# Mutating a nanobody against a Rhodoferax STAS-like protein

The target is a STAS-like domain-containing protein from an unclassified Rhodoferax, possibly a single domain of it.

Target sequence: MTTQIALHQYAIGRMLCMRCSAVPIRKTIELAFENEREVIVNFTGVEVTQSFVDELLGALILRDGPEIMQRLILKGCSEQTRGIVKFVAADRAEQFLLATH

Starting nanobody, numbered sequentially rather than by an antibody scheme: QVQLQESGGGLVQAGGSLRLSCAASGTTVSDYDMGWYRQAPGKQREWVAGIYDNGNTGYADFVKGRFTISRDNAKNTVFLQMNSLKPEDTAVYYCNRQTLLRNYPGGPWGKGTQVTVSS

Computed backbone of the complex, before any changes:
Amino acid sequence: MTTQIALHQYAIGRMLCMRCSAVPIRKTIELAFENEREVIVNFTGVEVTQSFVDELLGALILRDGPEIMQRLILKGCSEQTRGIVKFVAADRAEQFLLATH
Amino acid sequence: QVQLQESGGGLVQAGGSLRLSCAASGTTVSDYDMGWYRQAPGKQREWVAGIYDNGNTGYADFVKGRFTISRDNAKNTVFLQMNSLKPEDTAVYYCNRQTLLRNYPGGPWGKGTQVTVSS
């Protein structure tokens, strides 16, 4: 059984743009990881910002390393969302690797 | 439990073609980004091609339009059509669920399928 987090359930007006909105979702992901190898994050029906994605996913990458992306299955990403996620993930992965040399 | 079984490799002369298959169980390939990877002896595993959950595809520069990734959702199978094969394409080919960080593909890996291209 794989936990799926549907982001549209957290949105107001189809936007998730603030870091404070990402924090409880990230904590749900972290809790699910205690019992499951993978978590599905479903972006269908929402628009996201770089700040939101950074708090949601960037913080996990910076803390646990880029391999955590293997446990995050991202569904329903628009091309804009894929670009934001790629940028944030690559940036935080580089920071993680530099810090751990 | 997710299992991915690669097949379709073999020995082929340069300029030839092969079609690799990746049959999945315990997952639905259309729900995920899927990718093909390869590893030659003594080298790091490298990304070859990907197909997104929305059906869009991407390719590594070194394939130069010679390879095509596709999927058949009814068969729960991902394919890699390889044309105009070169000796430097010799490697074990793997499929896996793909992340947006190409250097950090999913895991665990299967056995893969050997492709050997003779000159």
């Amino acid at each position: 059984m794989t936990t799926q987090i549907a982001l549209h359930q957290y949105a107001i007006g189809r936007m998730l743009c603030m870091r404070c909105s990402a924090v409880p979702i990230r904590k749900t992901i972290e809790l699910a990881f205690e019992n499951e190898r993978e978590v599905i994050v479903n972006f269908t029906g929402v628009e996201v910002t770089q700040s939101f994605v950074d708090e949601l996913l960037g913080a996990l990458i910076l803390r646990d390393g880029p391999e955590i992306m293997q446990r995050l299955i991202l569904k329903g990403c628009s091309e804009q969302t894929r670009g934001i996620v790629k940028f944030v993930a690559a940036d935080r992965a580089e920071q993680f690797l530099l810090a751990t040399h | 439990q997710v299992q991915l079984q690669e097949s379709g490799g073999g020995l082929v002369q340069a300029g030839g073609s092969l079609r690799l298959s990746c049959a999945a169980s315990g997952t639905t390939v259309s729900d995920y980004d899927m990718g093909w990877y390869r590893q030659a002896p003594g080298k790091q595993r490298e990304w070859v091609a990907g197909i997104y959950d929305n059906g869009n595809t991407g390719y590594a520069d070194f394939v130069k339009g010679r390879f095509t990734i596709s999927r058949d959702n009814a068969k729960n199978t991902v394919f890699l059509q390889m044309n105009s094969l070169k000796p430097e394409d010799t490697a074990v080919y793997y499929c896996n669920r793909q992340t947006l960080l190409r250097n950090y593909p999913g895991g665990p890996w299967g056995k893969g399928t050997q492709v050997t291209v003779s000159s």

All structures and binding changes here are a computational model's predictions, not observations.

## Tyr104→Leu

What verdict would you give Tyr104→Leu for binding the target? Neutral; predicted binding is about flat. In the binder's CDR3 loop, Tyr104 rests against the target's Pro66 and Glu67. Leucine keeps those contacts and adds Gln70, suggesting that an aromatic ring is optional here. The starting design stays.

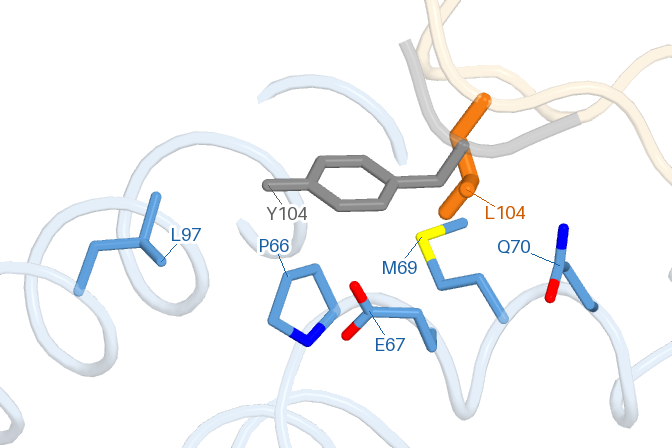
Tyr104→Leu beside the target's Pro66, Glu67 and Gln70, with the old side chain gray, the new one orange and target residues blue. The close-ups each come from a single predicted structure, whose polar contacts are dashed; the text goes by what most predictions agree on, which may be fewer bonds.

## Asp53→Phe + Gly107→Glu

Is Asp53→Phe + Gly107→Glu affinity-enhancing, affinity-reducing or neutral? Affinity-reducing, by prediction, with no reliable pose. Asp53 in CDR2 forms a salt bridge with the target's Arg82 and a hydrogen bond to its Gly76 backbone, and phenylalanine can make neither. Gly107 in CDR3 only grazes the target's Arg37. The mutations' effects cannot be separated, and both are dropped.

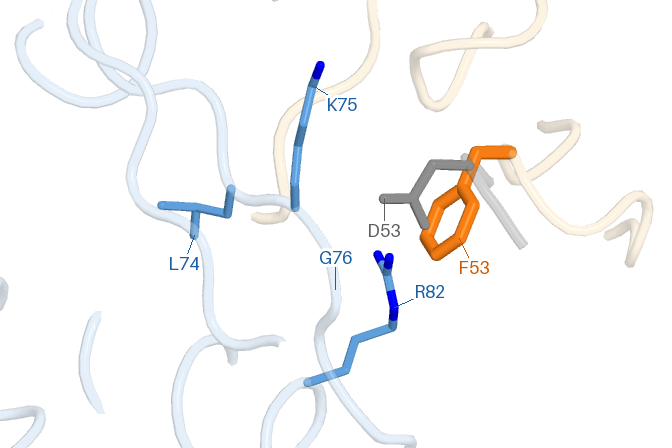
Asp53→Phe near the target's Gly76 and Arg82.

## Arg97→Ser

Up, down or flat: binding after Arg97→Ser? Down, the model predicts, and the binder has no dependable placement. Arg97 in CDR3 pairs with the target's Glu38. Short, uncharged serine cannot replace that salt bridge, which probably explains the decline. Arginine stays.

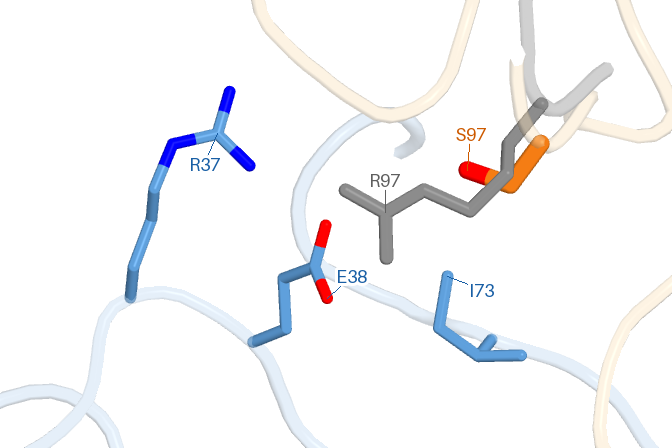
Arg97→Ser near the target's Glu38 and Ile73.

## Leu100→Val

Does Leu100→Val improve binding, or is it a liability? It improves predicted binding. Leu100 in CDR3 lies against the target's Arg82, Val85 and Lys86, while the shorter valine retains Val85 and Lys86. No contact is gained, so the reason is unclear, though leucine may crowd this helix. This becomes the best design so far.

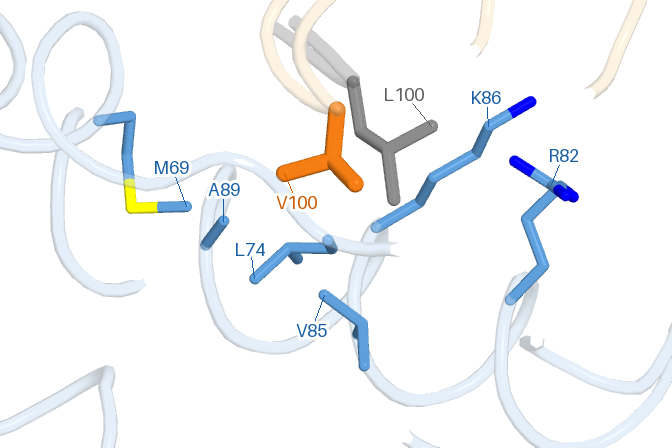
Leu100→Val beside the target's Arg82, Val85 and Lys86.

## Leu101→Phe

Does Leu101→Phe make this a better or a worse binder? A worse binder, as modelled against the best design so far. Leu101 in CDR3 spans a hydrophobic patch formed by the target's Pro66, Met69, Ala89 and Ala90. Phenylalanine keeps Met69 and Ala89 but loses Pro66 and Ala90. With valine next door in the binder, the rigid ring seems to fit less well, and leucine stays.

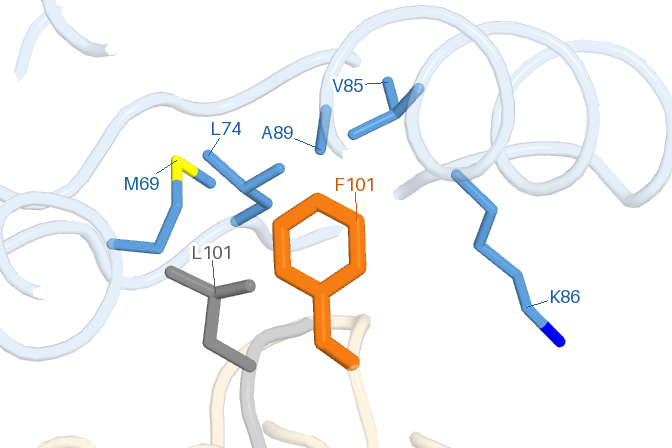
Leu101→Phe near the target's Met69 and Ala89, with the old binder laid onto the new pose.

## Leu101→Val

How does Leu101→Val alter the interaction with the target? The predicted interaction is greatly diminished, and no credible pose emerges. Valine is hydrophobic but shorter than leucine, so it probably cannot stretch across the target's patch from Pro66 to Ala90. The mutation is dropped.

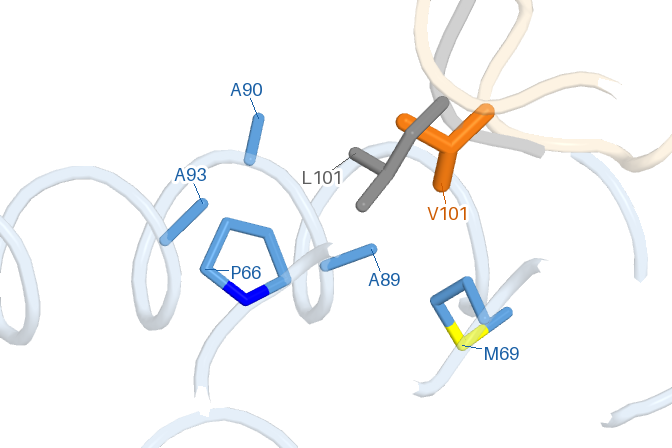
Leu101→Val near the target's Pro66, Met69, Ala89 and Ala90.

## Asp53→Gly + Arg97→Gln

What is your verdict on Asp53→Gly + Arg97→Gln? Very unfavourable; predicted binding falls steeply and the pose is uncertain. The pair removes the binder's charges facing the target's Arg82 and Glu38. Losing these salt bridges together is a plausible cause, though neither mutation's share is known. Neither is kept.

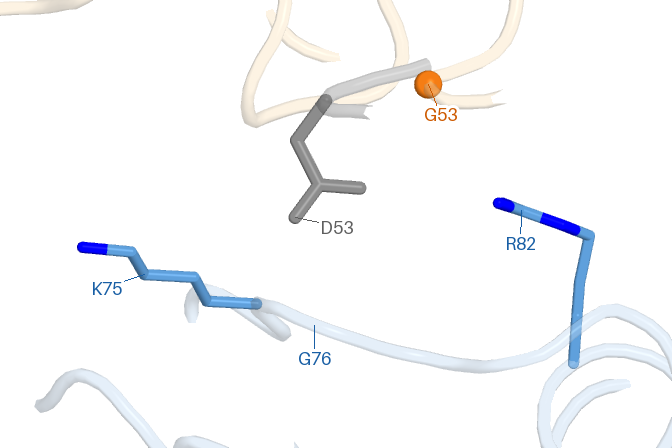
Asp53→Gly near the target's Gly76 and Arg82.

## Tyr52→Ser

How would you classify Tyr52→Ser for affinity? Roughly neutral in the model. Tyr52 in CDR2 leans on the target's Arg82 and hydrogen-bonds to Lys86, whereas serine merely brushes Arg82. The binder's Asn54 gains a hydrogen bond to the target's Cys77 backbone, which may compensate. The best design so far keeps tyrosine.

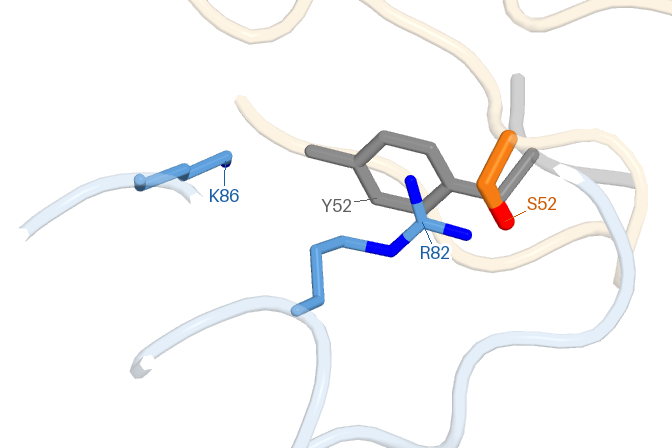
Tyr52→Ser beside the target's Arg82 and Lys86.

## Asn54→Val + Leu101→Trp

Up, down or flat: binding after Asn54→Val + Leu101→Trp? Far down, by prediction, without a trustworthy pose. Asn54 in CDR2 hardly meets the target's Cys77, while Leu101 covers the patch around its Met69. Bulky tryptophan is the likelier culprit, but it is not tested alone. Both mutations are discarded.

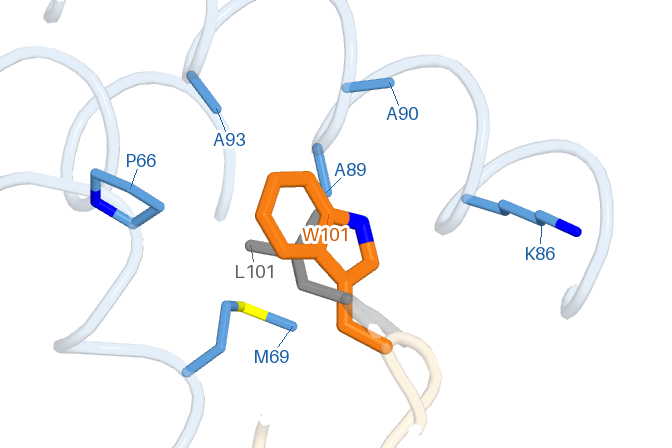
Leu101→Trp near the target's Pro66, Met69, Ala89 and Ala90.

## Val100→Ile

Is Val100→Ile an improvement or a liability? Neither; computed binding is about the same. Both side chains branch close to the backbone, and both sit against the target's Val85 and Lys86. The extra carbon apparently adds nothing useful, so valine stays.

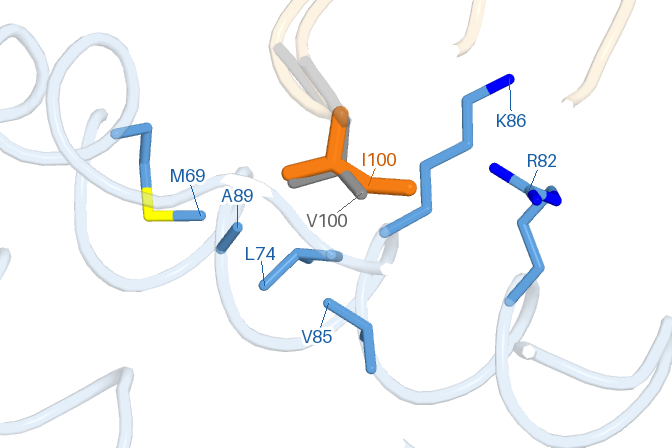
Val100→Ile beside the target's Val85 and Lys86.

## Leu101→Ile + Gly106→Leu

Would you expect Leu101→Ile + Gly106→Leu to give a better or a worse binder? A much worse binder in the prediction, with no settled pose. Isoleucine changes the shape presented to the target's Met69 patch. Leucine adds bulk in CDR3 where Gly106 just skims the target's Glu38 and Gln70. Either could disturb the loop, and neither is carried forward.

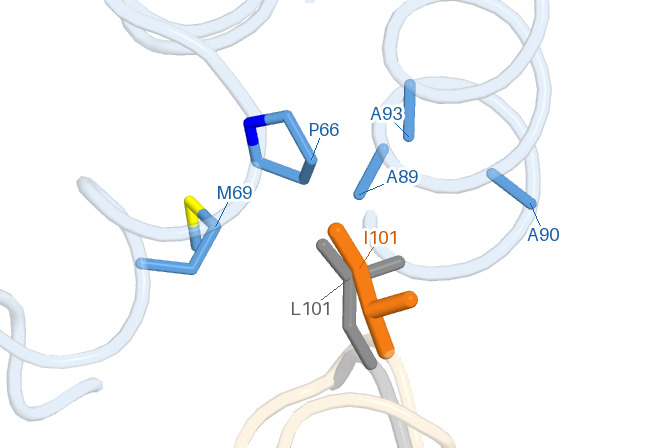
Leu101→Ile near the target's Pro66, Met69, Ala89 and Ala90.

## Asp53→Asn

What does Asp53→Asn do to the interaction? The modelled interaction is diminished. Asparagine hydrogen-bonds to the target's Arg82, but the salt bridge and the bond to the Gly76 backbone are gone. Since the side chains are nearly the same size, the negative charge appears to matter. Aspartate stays.

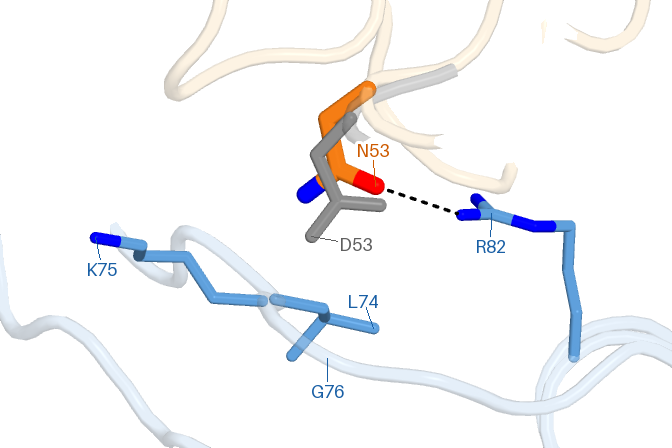
Asp53→Asn beside the target's Gly76 and Arg82.

## Tyr104→Asn

What verdict does Tyr104→Asn earn? Unfavourable; predicted binding goes down. Asn104 makes a backbone hydrogen bond with the target's Gln70 but gives up tyrosine's packing against Pro66, Glu67 and Gln70. The binder's Leu101 also loses the target's Pro66 and Ala90. Since leucine is tolerated at 104, a sizeable hydrophobic surface seems to be what counts. Tyrosine stays.

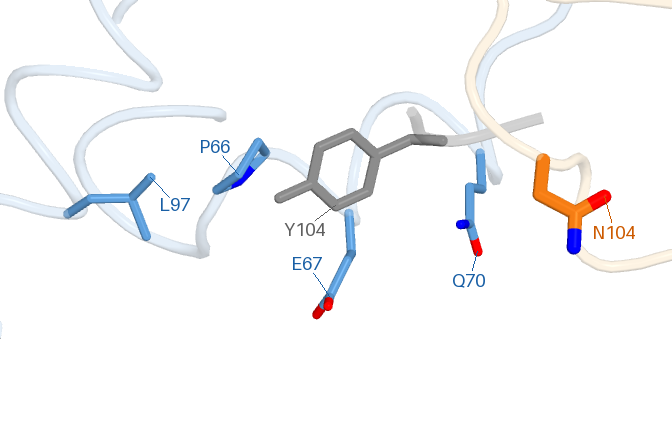
Tyr104→Asn beside the target's Pro66, Glu67 and Gln70.

## Gly58→Lys + Val100→Gly

Is Gly58→Lys + Val100→Gly affinity-enhancing, affinity-reducing or neutral? Affinity-enhancing, according to the model. Position 58 in CDR2 has no lasting target contact before or after. Gly100 surrenders valine's hold on the target's Val85 and Lys86 and only grazes Leu74 and Arg82.

The pose shifts, and the binder's Thr99 gains a backbone-to-backbone hydrogen bond with the target's Leu74. The binder's Leu101 leaves the target's Pro66, Met69 and Ala89 for Val85 and Lys86. Glycine may let the loop settle closer to the Leu74 strand, but neither mutation is tested alone. Both enter the best design so far.

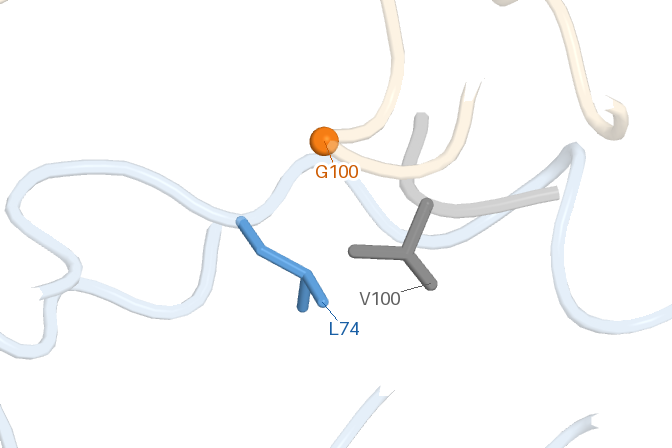
Val100→Gly near the target's Leu74, with the old binder laid onto the new pose.

## Asp53→Phe

Up, down or flat: binding after Asp53→Phe alone? Sharply down, the model predicts. The ring lies against the target's Gly76 and Cys77, but the Arg82 salt bridge and the Gly76 hydrogen bond vanish. The binder's Thr99 also loses its backbone bond to the target's Leu74. A new salt bridge from the binder's Asp31 to the target's Lys75 evidently cannot compensate, so Asp53 remains.

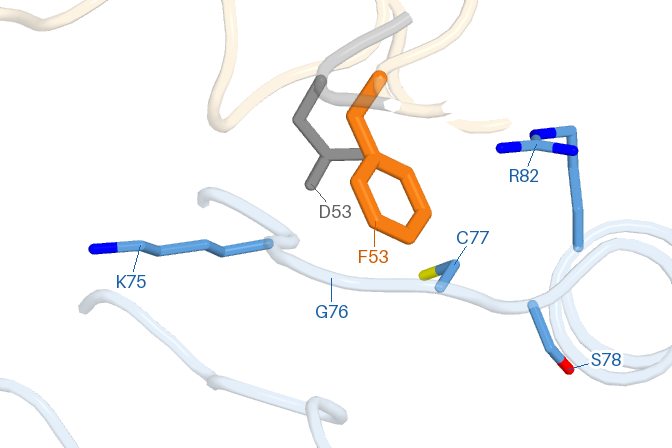
Asp53→Phe beside the target's Gly76, Cys77 and Arg82.

## Leu101→Phe

With Lys58 and Gly100 in the binder, does Leu101→Phe improve binding, or is it a liability? It improves predicted binding. Leucine now touches the target's Val85 and Lys86, whereas phenylalanine nestles among Met69, Leu74, Val85 and Ala89, all hydrophobic. The binder's Tyr104 also gains contact with the target's Glu67.

The same mutation was unfavourable beside Val100, so the shifted loop probably gives the ring a better approach. This becomes the best design so far.

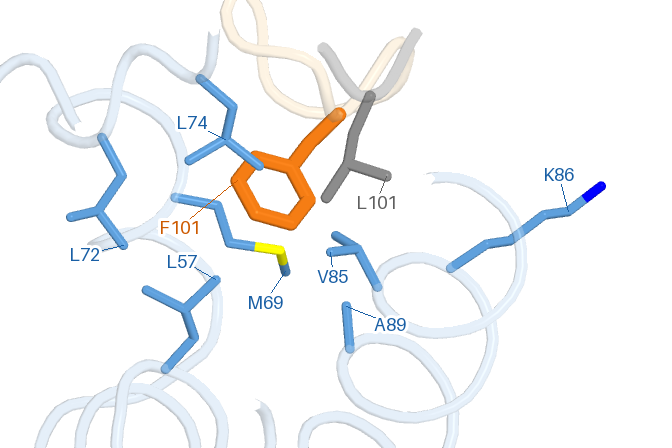
Leu101→Phe among the target's Met69, Leu74, Val85 and Ala89.

## Tyr32→Ile

Does Tyr32→Ile yield a better or a worse binder? A far worse binder, as computed. Tyr32 in CDR1 covers the target's Ile40, Ile73 and Lys75, while isoleucine reaches only Ile73. The binder's Phe101 also slips from the target's Met69 and Ala89 toward Arg82 and Lys86. The broad ring seems to steady the wider interface, and it is retained.

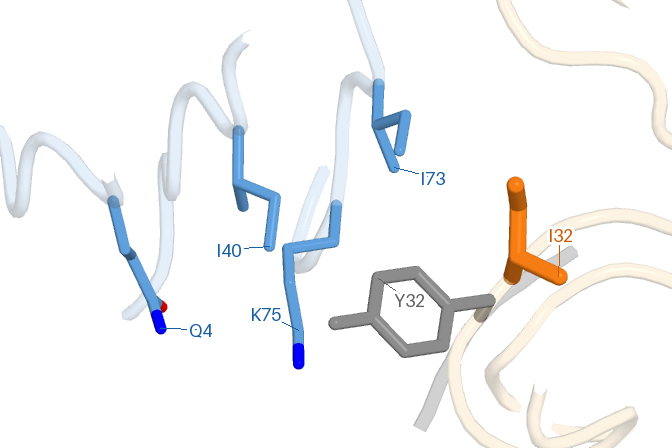
Tyr32→Ile beside the target's Ile40, Ile73 and Lys75.

## Gly106→Leu

How does Gly106→Leu alone alter the interaction? The predicted interaction is greatly diminished. Glycine scarcely meets the target's Gln70, while leucine presses against Ile73. That contact comes at a price: the binder's Arg97 loses its salt bridge to the target's Glu38, and Tyr32 loses the target's Ile40 and Lys75. The added bulk probably displaces these partners, so glycine stays.

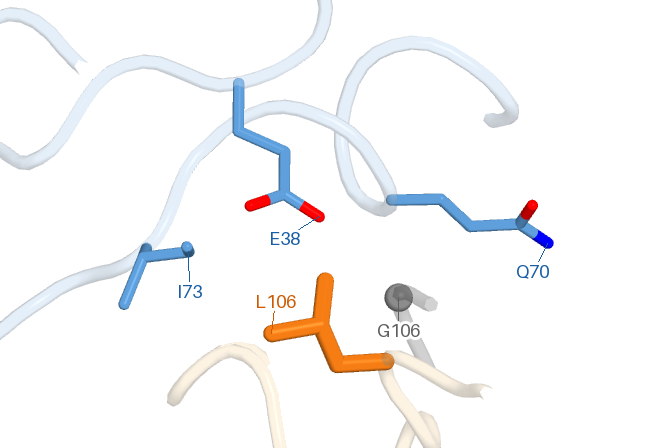
Gly106→Leu near the target's Glu38, Gln70 and Ile73.

## Arg97→Thr

What verdict would you give Arg97→Thr? Very unfavourable; predicted binding drops heavily, and the binder cannot be placed reliably. Like serine, threonine lacks the length and charge to pair with the target's Glu38, suggesting that this bridge still matters in the shifted pose. Arginine stays.

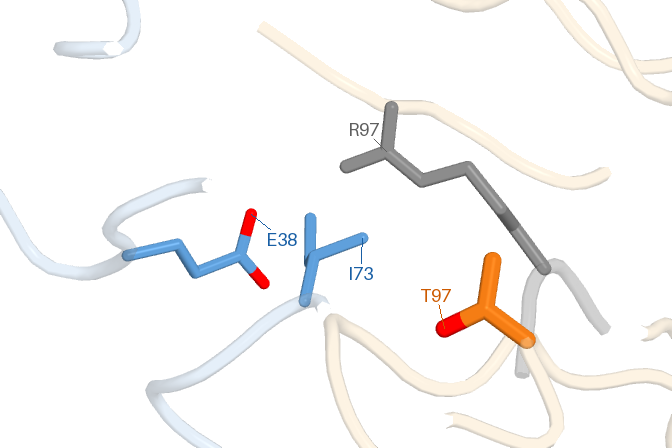
Arg97→Thr near the target's Glu38 and Ile73.

## The resulting design

The best design overall carries Gly58→Lys + Leu100→Gly + Leu101→Phe. It is predicted to bind far better than the starting nanobody, and its modelled interface is confident.

Final sequence: QVQLQESGGGLVQAGGSLRLSCAASGTTVSDYDMGWYRQAPGKQREWVAGIYDNGNTKYADFVKGRFTISRDNAKNTVFLQMNSLKPEDTAVYYCNRQTGFRNYPGGPWGKGTQVTVSS

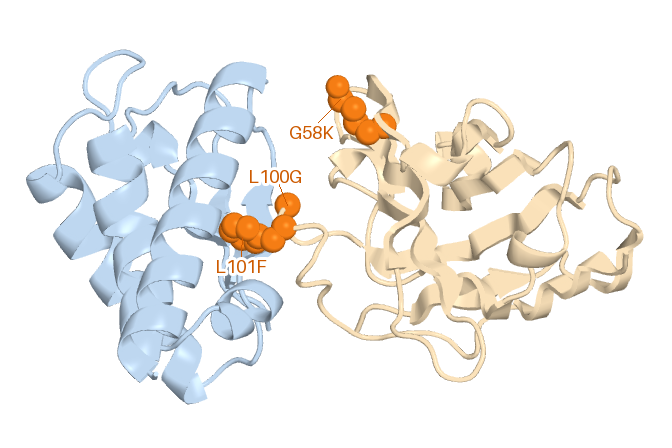
The whole final complex, with the target pale blue, the binder pale orange and side chains that differ from the start as orange spheres.

## What this target wants

The predictions favor two charged anchors on the binder: Asp53 facing the target's Arg82 and Gly76 backbone, and Arg97 facing its Glu38. Every design that removes either fares worse. The binder's Asp33 also pairs with Arg82, though it is never varied.

They also favor well-fitted hydrophobic surfaces. The binder's Tyr32 covers the target's Ile40, Ile73 and Lys75, and its Tyr104 covers Pro66, Glu67 and Met69, with leucine a comparable substitute in the starting design. The binder's Phe101 suits the target's Met69, Leu74, Val85 and Ala89, but only in the design with Gly100 and Lys58, where Thr99 bonds to the target's Leu74 backbone. The binder's Tyr52 appears less critical.

The predictions disfavor uncharged replacements at binder positions 53 and 97, isoleucine at 32, valine at 101, a small polar residue at 104 and bulk at 106. When the pose shifts, a previously rejected mutation can be worth testing again.